Side-chain edits in a minibinder against an Mth938-like domain-containing protein

The target is a bacterial Mth938-like domain-containing protein.

Target sequence: MIESYRFGQIIIDGKVYTSDVIIYPDGKVNDKWWRKEGHLLLPEDIEEVVKSKPEVLVVGTGYSGLMEVPSSTKEWVEAKNIKLLVRPTQKACNFYNELKKSGKKAGACLHLTC

Starting binder sequence: QMDEKKAQDLFMRIMIKMADEIMEEVGEENKKEFRKEFKKRYGSIEKKFIKEAMKQGLASEREARLFFREMMRRNM

Predicted starting complex, target first:
Amino acid sequence: MIESYRFGQIIIDGKVYTSDVIIYPDGKVNDKWWRKEGHLLLPEDIEEVVKSKPEVLVVGTGYSGLMEVPSSTKEWVEAKNIKLLVRPTQKACNFYNELKKSGKKAGACLHLTC
Amino acid sequence: QMDEKKAQDLFMRIMIKMADEIMEEVGEENKKEFRKEFKKRYGSIEKKFIKEAMKQGLASEREARLFFREMMRRNM
């Protein structure tokens, strides 16, 4: 469960992170995640979490929502029968927690700064 | 390089502090004004990072400038 988010910082299951993160469906956190193109989310940036076959993948686009998710990335994810939810990161955190509470198999890719 | 983690930690501390200062000035809910104010301060943040990275022996001026710009590219 995501306990809190603010610009540049997220608390997940009592642990503090100050880097962009992927949360896998089993709750494991990758805190060494970054994108090839810093402002874009490409299929190569999320291949591992997509391979975990979540029902829903939640993408947090930053505190200011500046990370872009191209339509080709959305189509690539949805072609694998994964629902993609793209929101500014605070809203993404809220949706992720709701999905986990409801028992959905959910992953998250969360950009913490702009 | 071996000190990249320390440099990244320094970068994030400076960025978080600046973000907190702006939120106090414009309000947490005012994200449009937050982004506007954040952009105005990029140059001063870069200078502060370079000065502190050099003080801590993490990097030369040139190394610190290149690292800062790469971190901004990744975080923007």
């Amino acid at each position: 469960m995501i306990e809190s988010y603010r610009f540049g910082q997220i608390i997940i299951d009592g642990k503090v992170y100050t880097s962009d993160v992927i949360i896998y469906p089993d709750g494991k956190v990758n805190d060494k995640w970054w994108r090839k193109e810093g402002h874009l989310l490409l299929p190569e940036d999320i291949e591992e979490v997509v391979k975990s076959k979540p029902e829903v993948l939640v993408v947090g686009t930053g505190y200011s929502g500046l990370m872009e998710v191209p339509s080709s990335t959305k189509e690539w994810v949805e072609a694998k029968n994964i629902k993609l939810l793209v929101r500014p990161t605070q809203k993404a955190c809220n949706f992720y927690n709701e999905l986990k509470k409801s028992g959905k198999k959910a992953g998250a890719c969360l950009h913490l700064t702009c | 390089q071996m000190d990249e983690k320390k440099a990244q930690d320094l970068f994030m501390r400076i960025m978080i502090k600046m973000a907190d200062e702006i939120m106090e000035e414009v309000g947490e809910e005012n994200k449009k004004e937050f982004r506007k104010e954040f952009k105005k301060r990029y140059g001063s943040i870069e200078k502060k990072f370079i000065k502190e990275a050099m003080k801590q022996g993490l990097a030369s001026e040139r190394e610190a400038r290149l690292f800062f710009r790469e971190m901004m590219r990744r975080n923007m």

Every structure and binding effect described here is computed rather than measured.

1. The first candidate combines Ala19Leu and Phe34Met, and its predicted binding outlook is neutral. In helix 1, Leu19 keeps the alanine's contact with target Phe7 and adds target Tyr63 and Ser64. In helix 2, binder residue 34 leaves target Phe7 and Tyr63 for Leu66. The binder docks differently without advantage, so the starting design remains the parent sequence, the best so far and the basis for further edits.

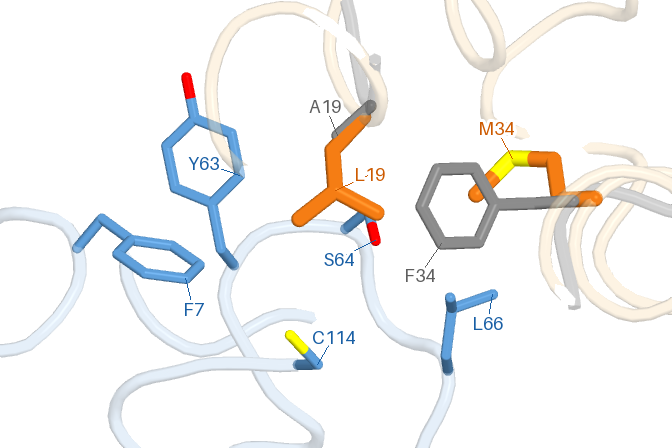
Ala19Leu and Phe34Met near target Phe7, Tyr63, Ser64 and Leu66, with the old binder laid onto the new pose (old side chains gray, new ones orange, target residues blue). Only one of the repeated predictions is pictured each time, with dashes for its possible hydrogen bonds; only those that persist from model to model count as bonds in the text.

2. The sequence containing Glu70Arg is predicted to bind about as tightly as the parent sequence. Neither side chain makes a lasting contact with the target from this helix 3 position, which may explain why reversing the charge matters so little. The edit is not kept.

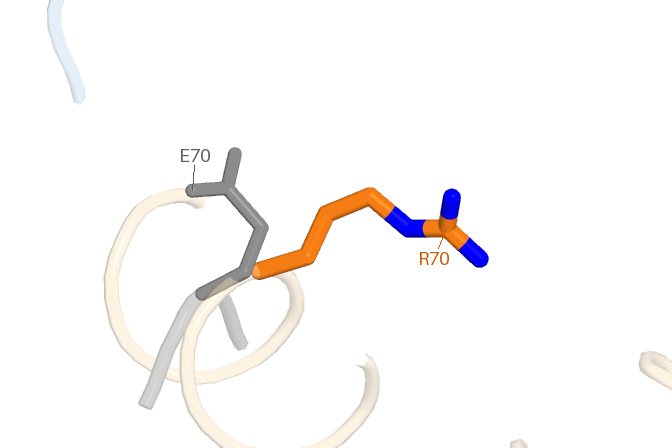
Glu70Arg, with no target residue close enough to be drawn.

3. Computed against the parent sequence, Arg73Pro is negative for binding. The helix 3 arginine only grazes target Lys36 through His39, and proline grazes His39 alone. Nearby, binder Asn75 loses its backbone hydrogen bond to target His111. Proline lacks an amide hydrogen and restricts the backbone, so it may distort the end of the helix.

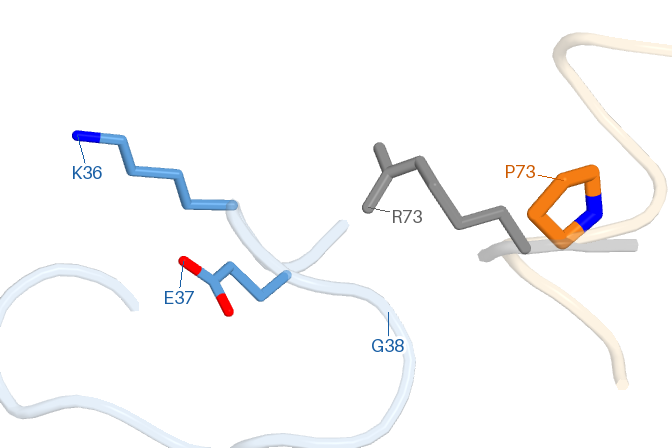
Arg73Pro beside target Lys36, Glu37 and Gly38.

4. The expected effect of Met15Glu with Arg35Glu on affinity is strongly detrimental. In the parent sequence, Met15 of helix 1 brushes target Phe7, and Arg35 of helix 2 rests on target Leu66. The candidate cannot be placed reliably on the target. Carboxylates may be poorly tolerated beside these hydrophobic residues, although the two edits cannot be judged separately.

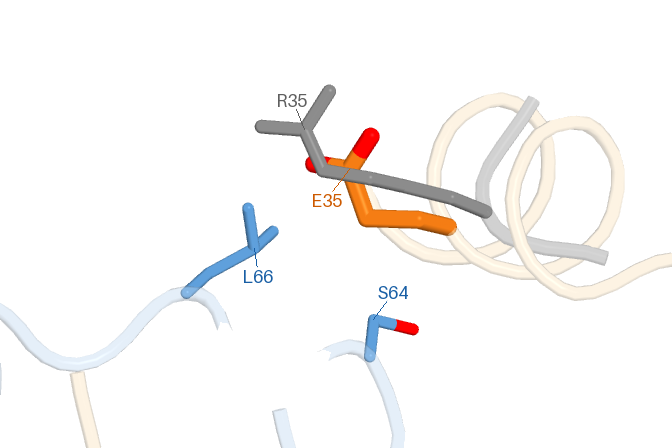
The binder's Arg35Glu edit beside target Ser64 and Leu66.

5. For Asn75Tyr, the predicted binding outlook is negative. At the end of helix 3, Asn75 makes backbone hydrogen bonds to target His111 and Thr113, while its side chain packs against and hydrogen bonds to Thr113. Tyrosine keeps only the backbone bond to Thr113 and lies against target Asp20, and binder Arg74 loses its backbone bond to target Arg35. The ring appears to suit this site less well than a compact amide.

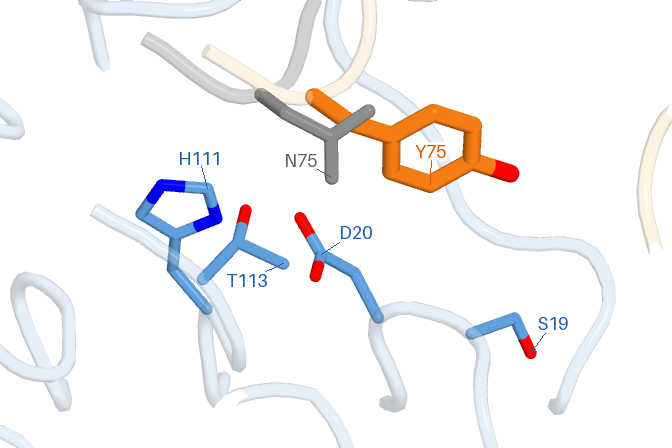
Asn75Tyr among target Ser19, Asp20, His111 and Thr113.

6. The sequence containing Arg73Leu and Asn75Ser is modelled as binding more loosely. Leu73 gives up the arginine's faint contacts. Ser75 retains packing and a backbone bond with target Thr113 and adds a backbone bond to target Cys114, but lacks the His111 bond and the side-chain bond to Thr113. Binder Phe38 gains contact with Cys114, while binder Arg74 again loses its bond to target Arg35. The losses seem to outweigh the gains, with neither edit isolated.

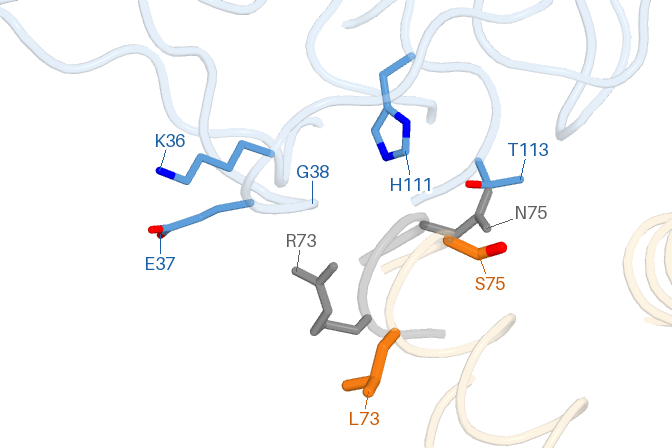
Asn75Ser and Arg73Leu with target Lys36, Glu37, Gly38, His111 and Thr113.

7. Relative to the parent sequence, Phe34Tyr with Met76Arg is computed to be strongly negative for binding. Binder Phe34 ordinarily lies against target Phe7 and Tyr63, and the terminal Met76 against target Cys114. Both edits bring polarity to largely nonpolar contacts, and no dependable bound arrangement emerges. Either could be responsible.

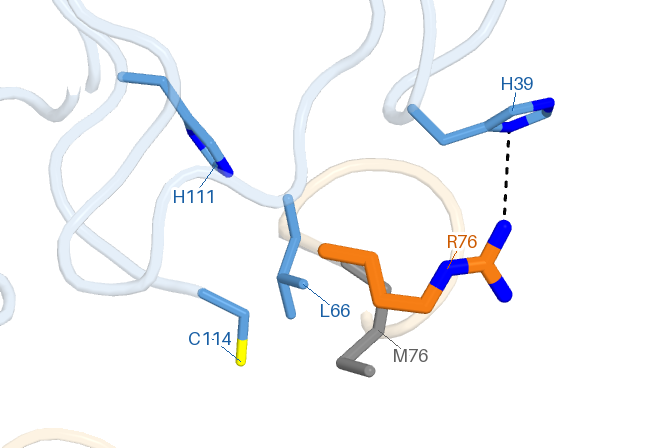
Met76Arg near target His39, Leu66, His111 and Cys114.

8. The expected effect on affinity of Phe34Tyr alone is strongly detrimental. The binder again has no credible placement, so this edit suffices for a large loss without Met76Arg. Tyrosine adds only a hydroxyl, which suggests that the site against target Phe7 and Tyr63 lacks either room or a hydrogen-bonding partner for it.

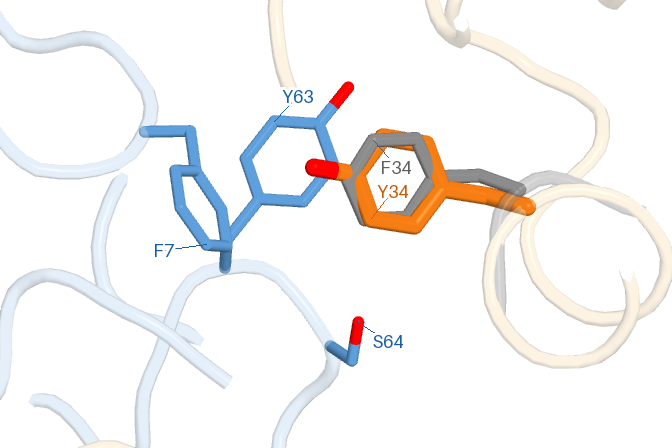
Phe34Tyr laid onto the earlier design's pose, beside target Phe7, Tyr63 and Ser64.

9. Met12Leu with Asn75Ser has a strongly negative predicted binding outlook. In helix 1 of the parent sequence, Met12 covers target Gly8, but the candidate's docking is too uncertain for contacts to be assigned. Branched leucine may fit the exposed glycine backbone less well than flexible methionine. Ser75 still permits a defined complex in candidate 6, which casts suspicion on Leu12 without isolating it.

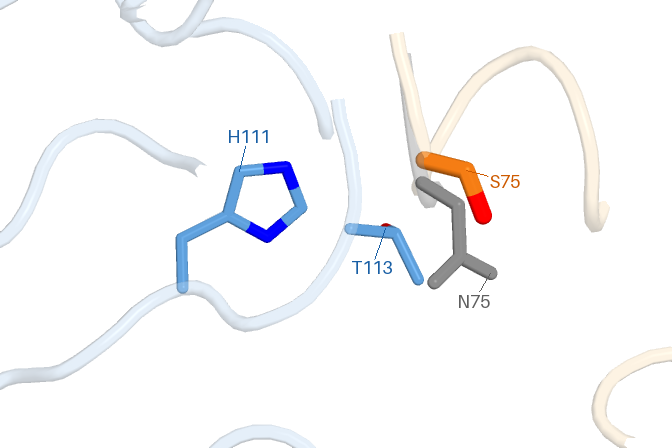
Asn75Ser beside target His111 and Thr113.

10. The sequence containing Ala19Leu and Lys31Glu is predicted to bind far more loosely. The binder sits differently, with Leu19 against target Phe7 and Tyr63, while Glu31 in helix 2 loses the lysine's packing on Tyr63. Lysine's longer aliphatic stem may suit that ring better. However, the leucine has a different partner edit here than in candidate 1, so the loss cannot be assigned to glutamate alone.

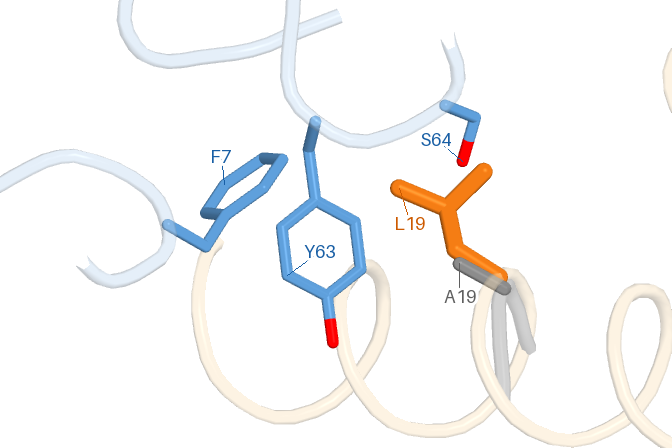
Ala19Leu near target Phe7, Tyr63 and Ser64, with the old binder laid onto the new pose.

11. Compared with the parent sequence, Asp20Glu is computed to be negative for binding. Both acids form a salt bridge from helix 1 to target Arg6, so the contacts do not explain the difference. One possibility is that the longer side chain gives up more freedom in making the same pair.

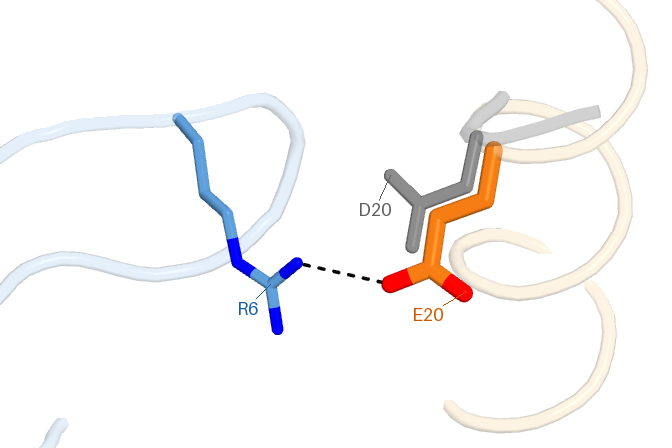
The binder's Asp20Glu edit beside target Arg6.

12. For Ala19Met, the modelled effect on affinity is strongly detrimental. The alanine's methyl group sits against target Phe7, and with methionine no reliable complex is obtained. Helix 1 probably approaches the target too closely here to accommodate a long side chain.

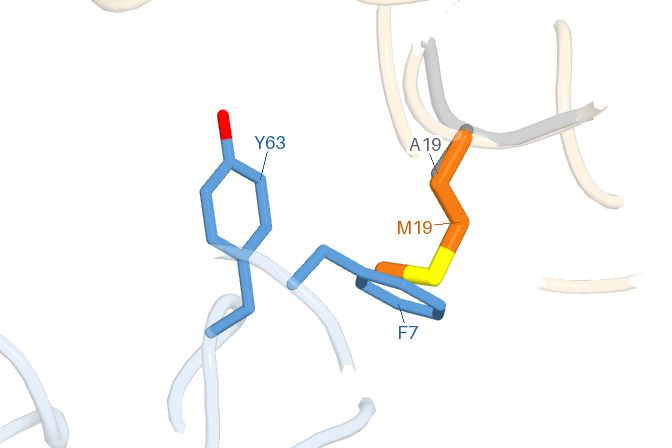
Ala19Met laid onto the earlier design's pose, beside target Phe7 and Tyr63.

13. The predicted binding outlook for Ala19Asn is strongly negative. Asparagine keeps contact with target Phe7, reaches Cys114 and hydrogen bonds to Ser64, but the binder shifts. Its Met12, Met15 and Ile16 settle onto Phe7, while its Ile16 leaves target Gly8, its Met23 leaves target Tyr63, and its Asp20 loses the salt bridge to target Arg6. The new contacts apparently do not repay those displaced.

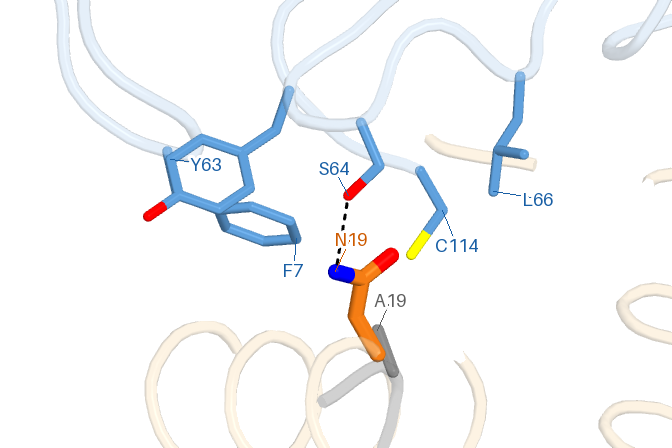
Ala19Asn among target Phe7, Tyr63, Ser64 and Cys114, with the old binder laid onto the new pose.

14. The sequence containing Lys31Tyr and Arg35Tyr is expected to bind with essentially unchanged tightness. Binder Tyr31 preserves the packing on target Tyr63 and adds Ser64, while binder Tyr35 preserves that on target Leu66 and adds Cys114. The rings seem to substitute for the aliphatic stems of the original residues without further benefit, and neither is kept.

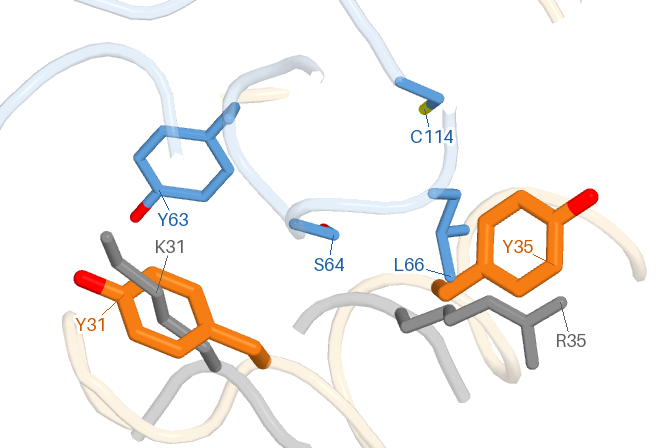
The binder's Arg35Tyr and Lys31Tyr edits with target Tyr63, Ser64, Leu66 and Cys114.

15. Computed against the parent sequence, Phe38Met with Asn75Ile is strongly negative for binding. Phe38 in helix 2 packs against target Phe7, whereas methionine only skims Phe7 and Cys114. Ile75 keeps packing and a backbone bond with target Thr113 but cannot hydrogen bond through its side chain, and the binder's bonds to target His111 and Arg35 also disappear. Lost aromatic packing and lost polar contacts may both contribute.

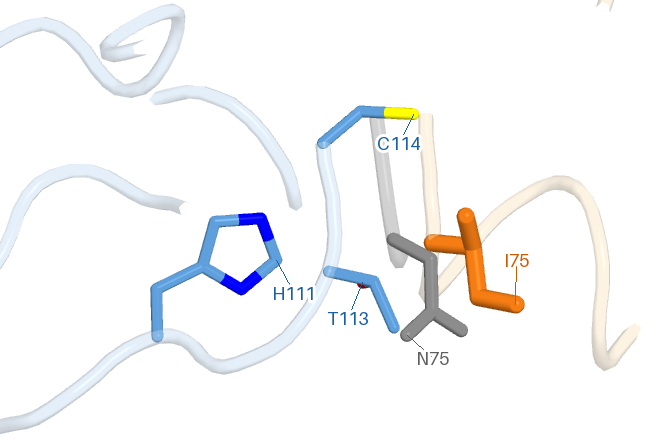
Asn75Ile beside target His111, Thr113 and Cys114.

16. The predicted effect of Ala19Val on affinity is strongly detrimental. Even this modest enlargement against target Phe7 leaves the binder without a trustworthy placement. Valine is a poorer helix former, but size is the more consistent explanation, since no candidate with leucine, methionine or asparagine here preserves the original docking either.

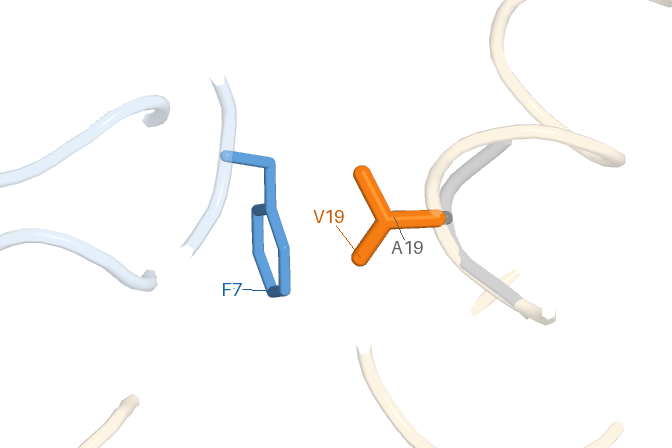
Ala19Val laid onto the earlier design's pose, beside target Phe7.

17. For Glu70Arg with Arg74His, the predicted binding outlook is positive. Binder Arg74 lies against target Trp34 and makes a backbone hydrogen bond to target Arg35. Histidine packs more broadly, on target Trp34, Arg35 and Gly38, and hydrogen bonds to that arginine's backbone. Binder Met71 also gains contact with Trp34, which Arg70 only grazes. The compact ring may seat helix 3 better on this loop. Glu70Arg alone is neutral, which points to histidine, although cooperation remains possible. Both edits enter the parent sequence.

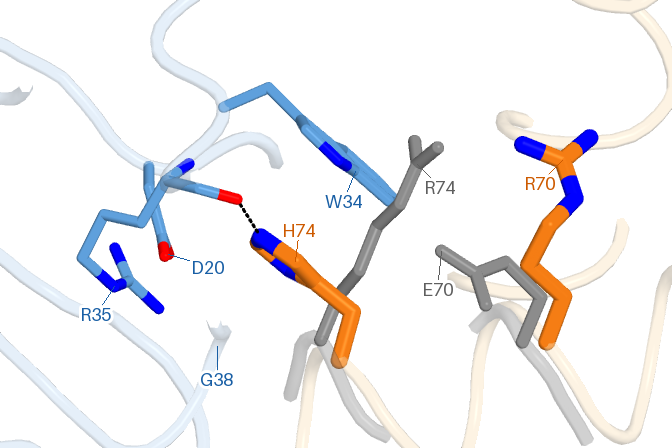
Arg74His and Glu70Arg near target Asp20, Trp34, Arg35 and Gly38.

18. The sequence containing Lys31Trp is predicted to bind more loosely than the new parent sequence, in which Lys31 both packs against target Tyr63 and hydrogen bonds to its backbone. Tryptophan contacts target Tyr63 and Ser64 but loses that bond, and binder Phe38 comes away from target Phe7. Since tyrosine is tolerated in candidate 14, the cause may be the indole's greater bulk or the lost bond.

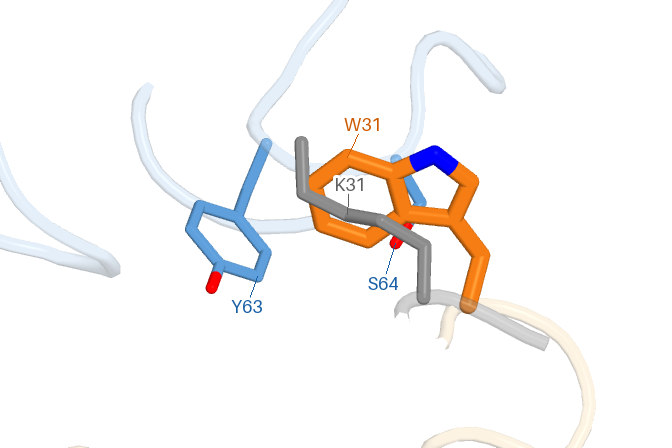
Lys31Trp beside target Tyr63 and Ser64.

19. Relative to the parent sequence, Gln8His is computed to be positive for binding. The helix 1 glutamine scarcely reaches target Ser19, whereas histidine packs against it, perhaps because a flat ring offers a better-defined surface. In helix 3, binder Arg73 also gains a backbone hydrogen bond to target His39. The edit is carried forward.

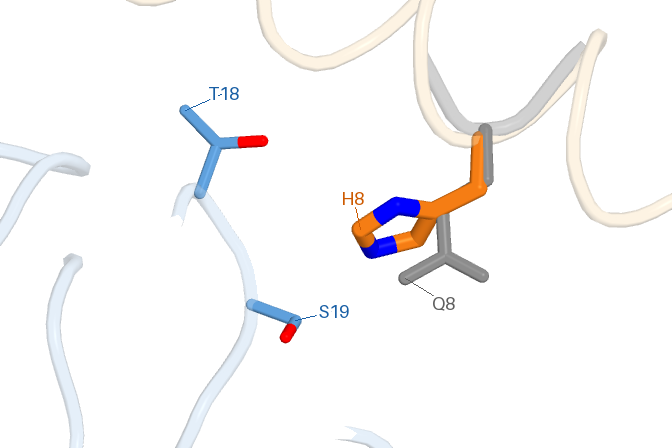
Gln8His beside target Thr18 and Ser19.

The best design overall is candidate 19, carrying Gln8His, Glu70Arg and Arg74His. It is predicted to bind far better than the starting design, and its interface is modelled with confidence.

Final binder sequence: QMDEKKAHDLFMRIMIKMADEIMEEVGEENKKEFRKEFKKRYGSIEKKFIKEAMKQGLASEREARLFFRRMMRHNM

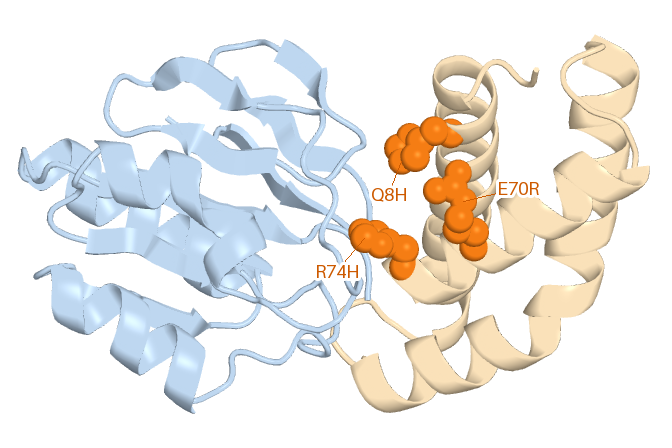
The final complex, with the target pale blue, the binder pale orange and side chains that differ from the start as orange spheres.

The predictions favor a close, largely nonpolar fit around target Phe7 and Tyr63, supplied by a small Ala19, by Met23 and by the rings of Phe34 and Phe38. Beside this core, binder Met12 and Ile16 cover target Gly8 and Thr18, and aspartate is preferred to glutamate at binder position 20, opposite target Arg6. Binder Lys31 and Arg35 provide packing surface for target Tyr63 and Leu66, a role that a pair of tyrosines can also fill.

At the margins, the predictions favor histidine at binder position 8, against target Ser19, and at position 74, tested alongside Arg70, against the loop bearing target Trp34. Binder position 75 is best served, among the residues tried, by asparagine, whose amide hydrogen bonds to target Thr113.

The binder edits to avoid are enlargement at position 19, tyrosine at 34 or 75, tryptophan at 31 and proline at 73. Glutamate at 15, 31 or 35 is also suspect, though only from paired edits. Added contacts appear worthwhile only when the fit around target Phe7 is preserved.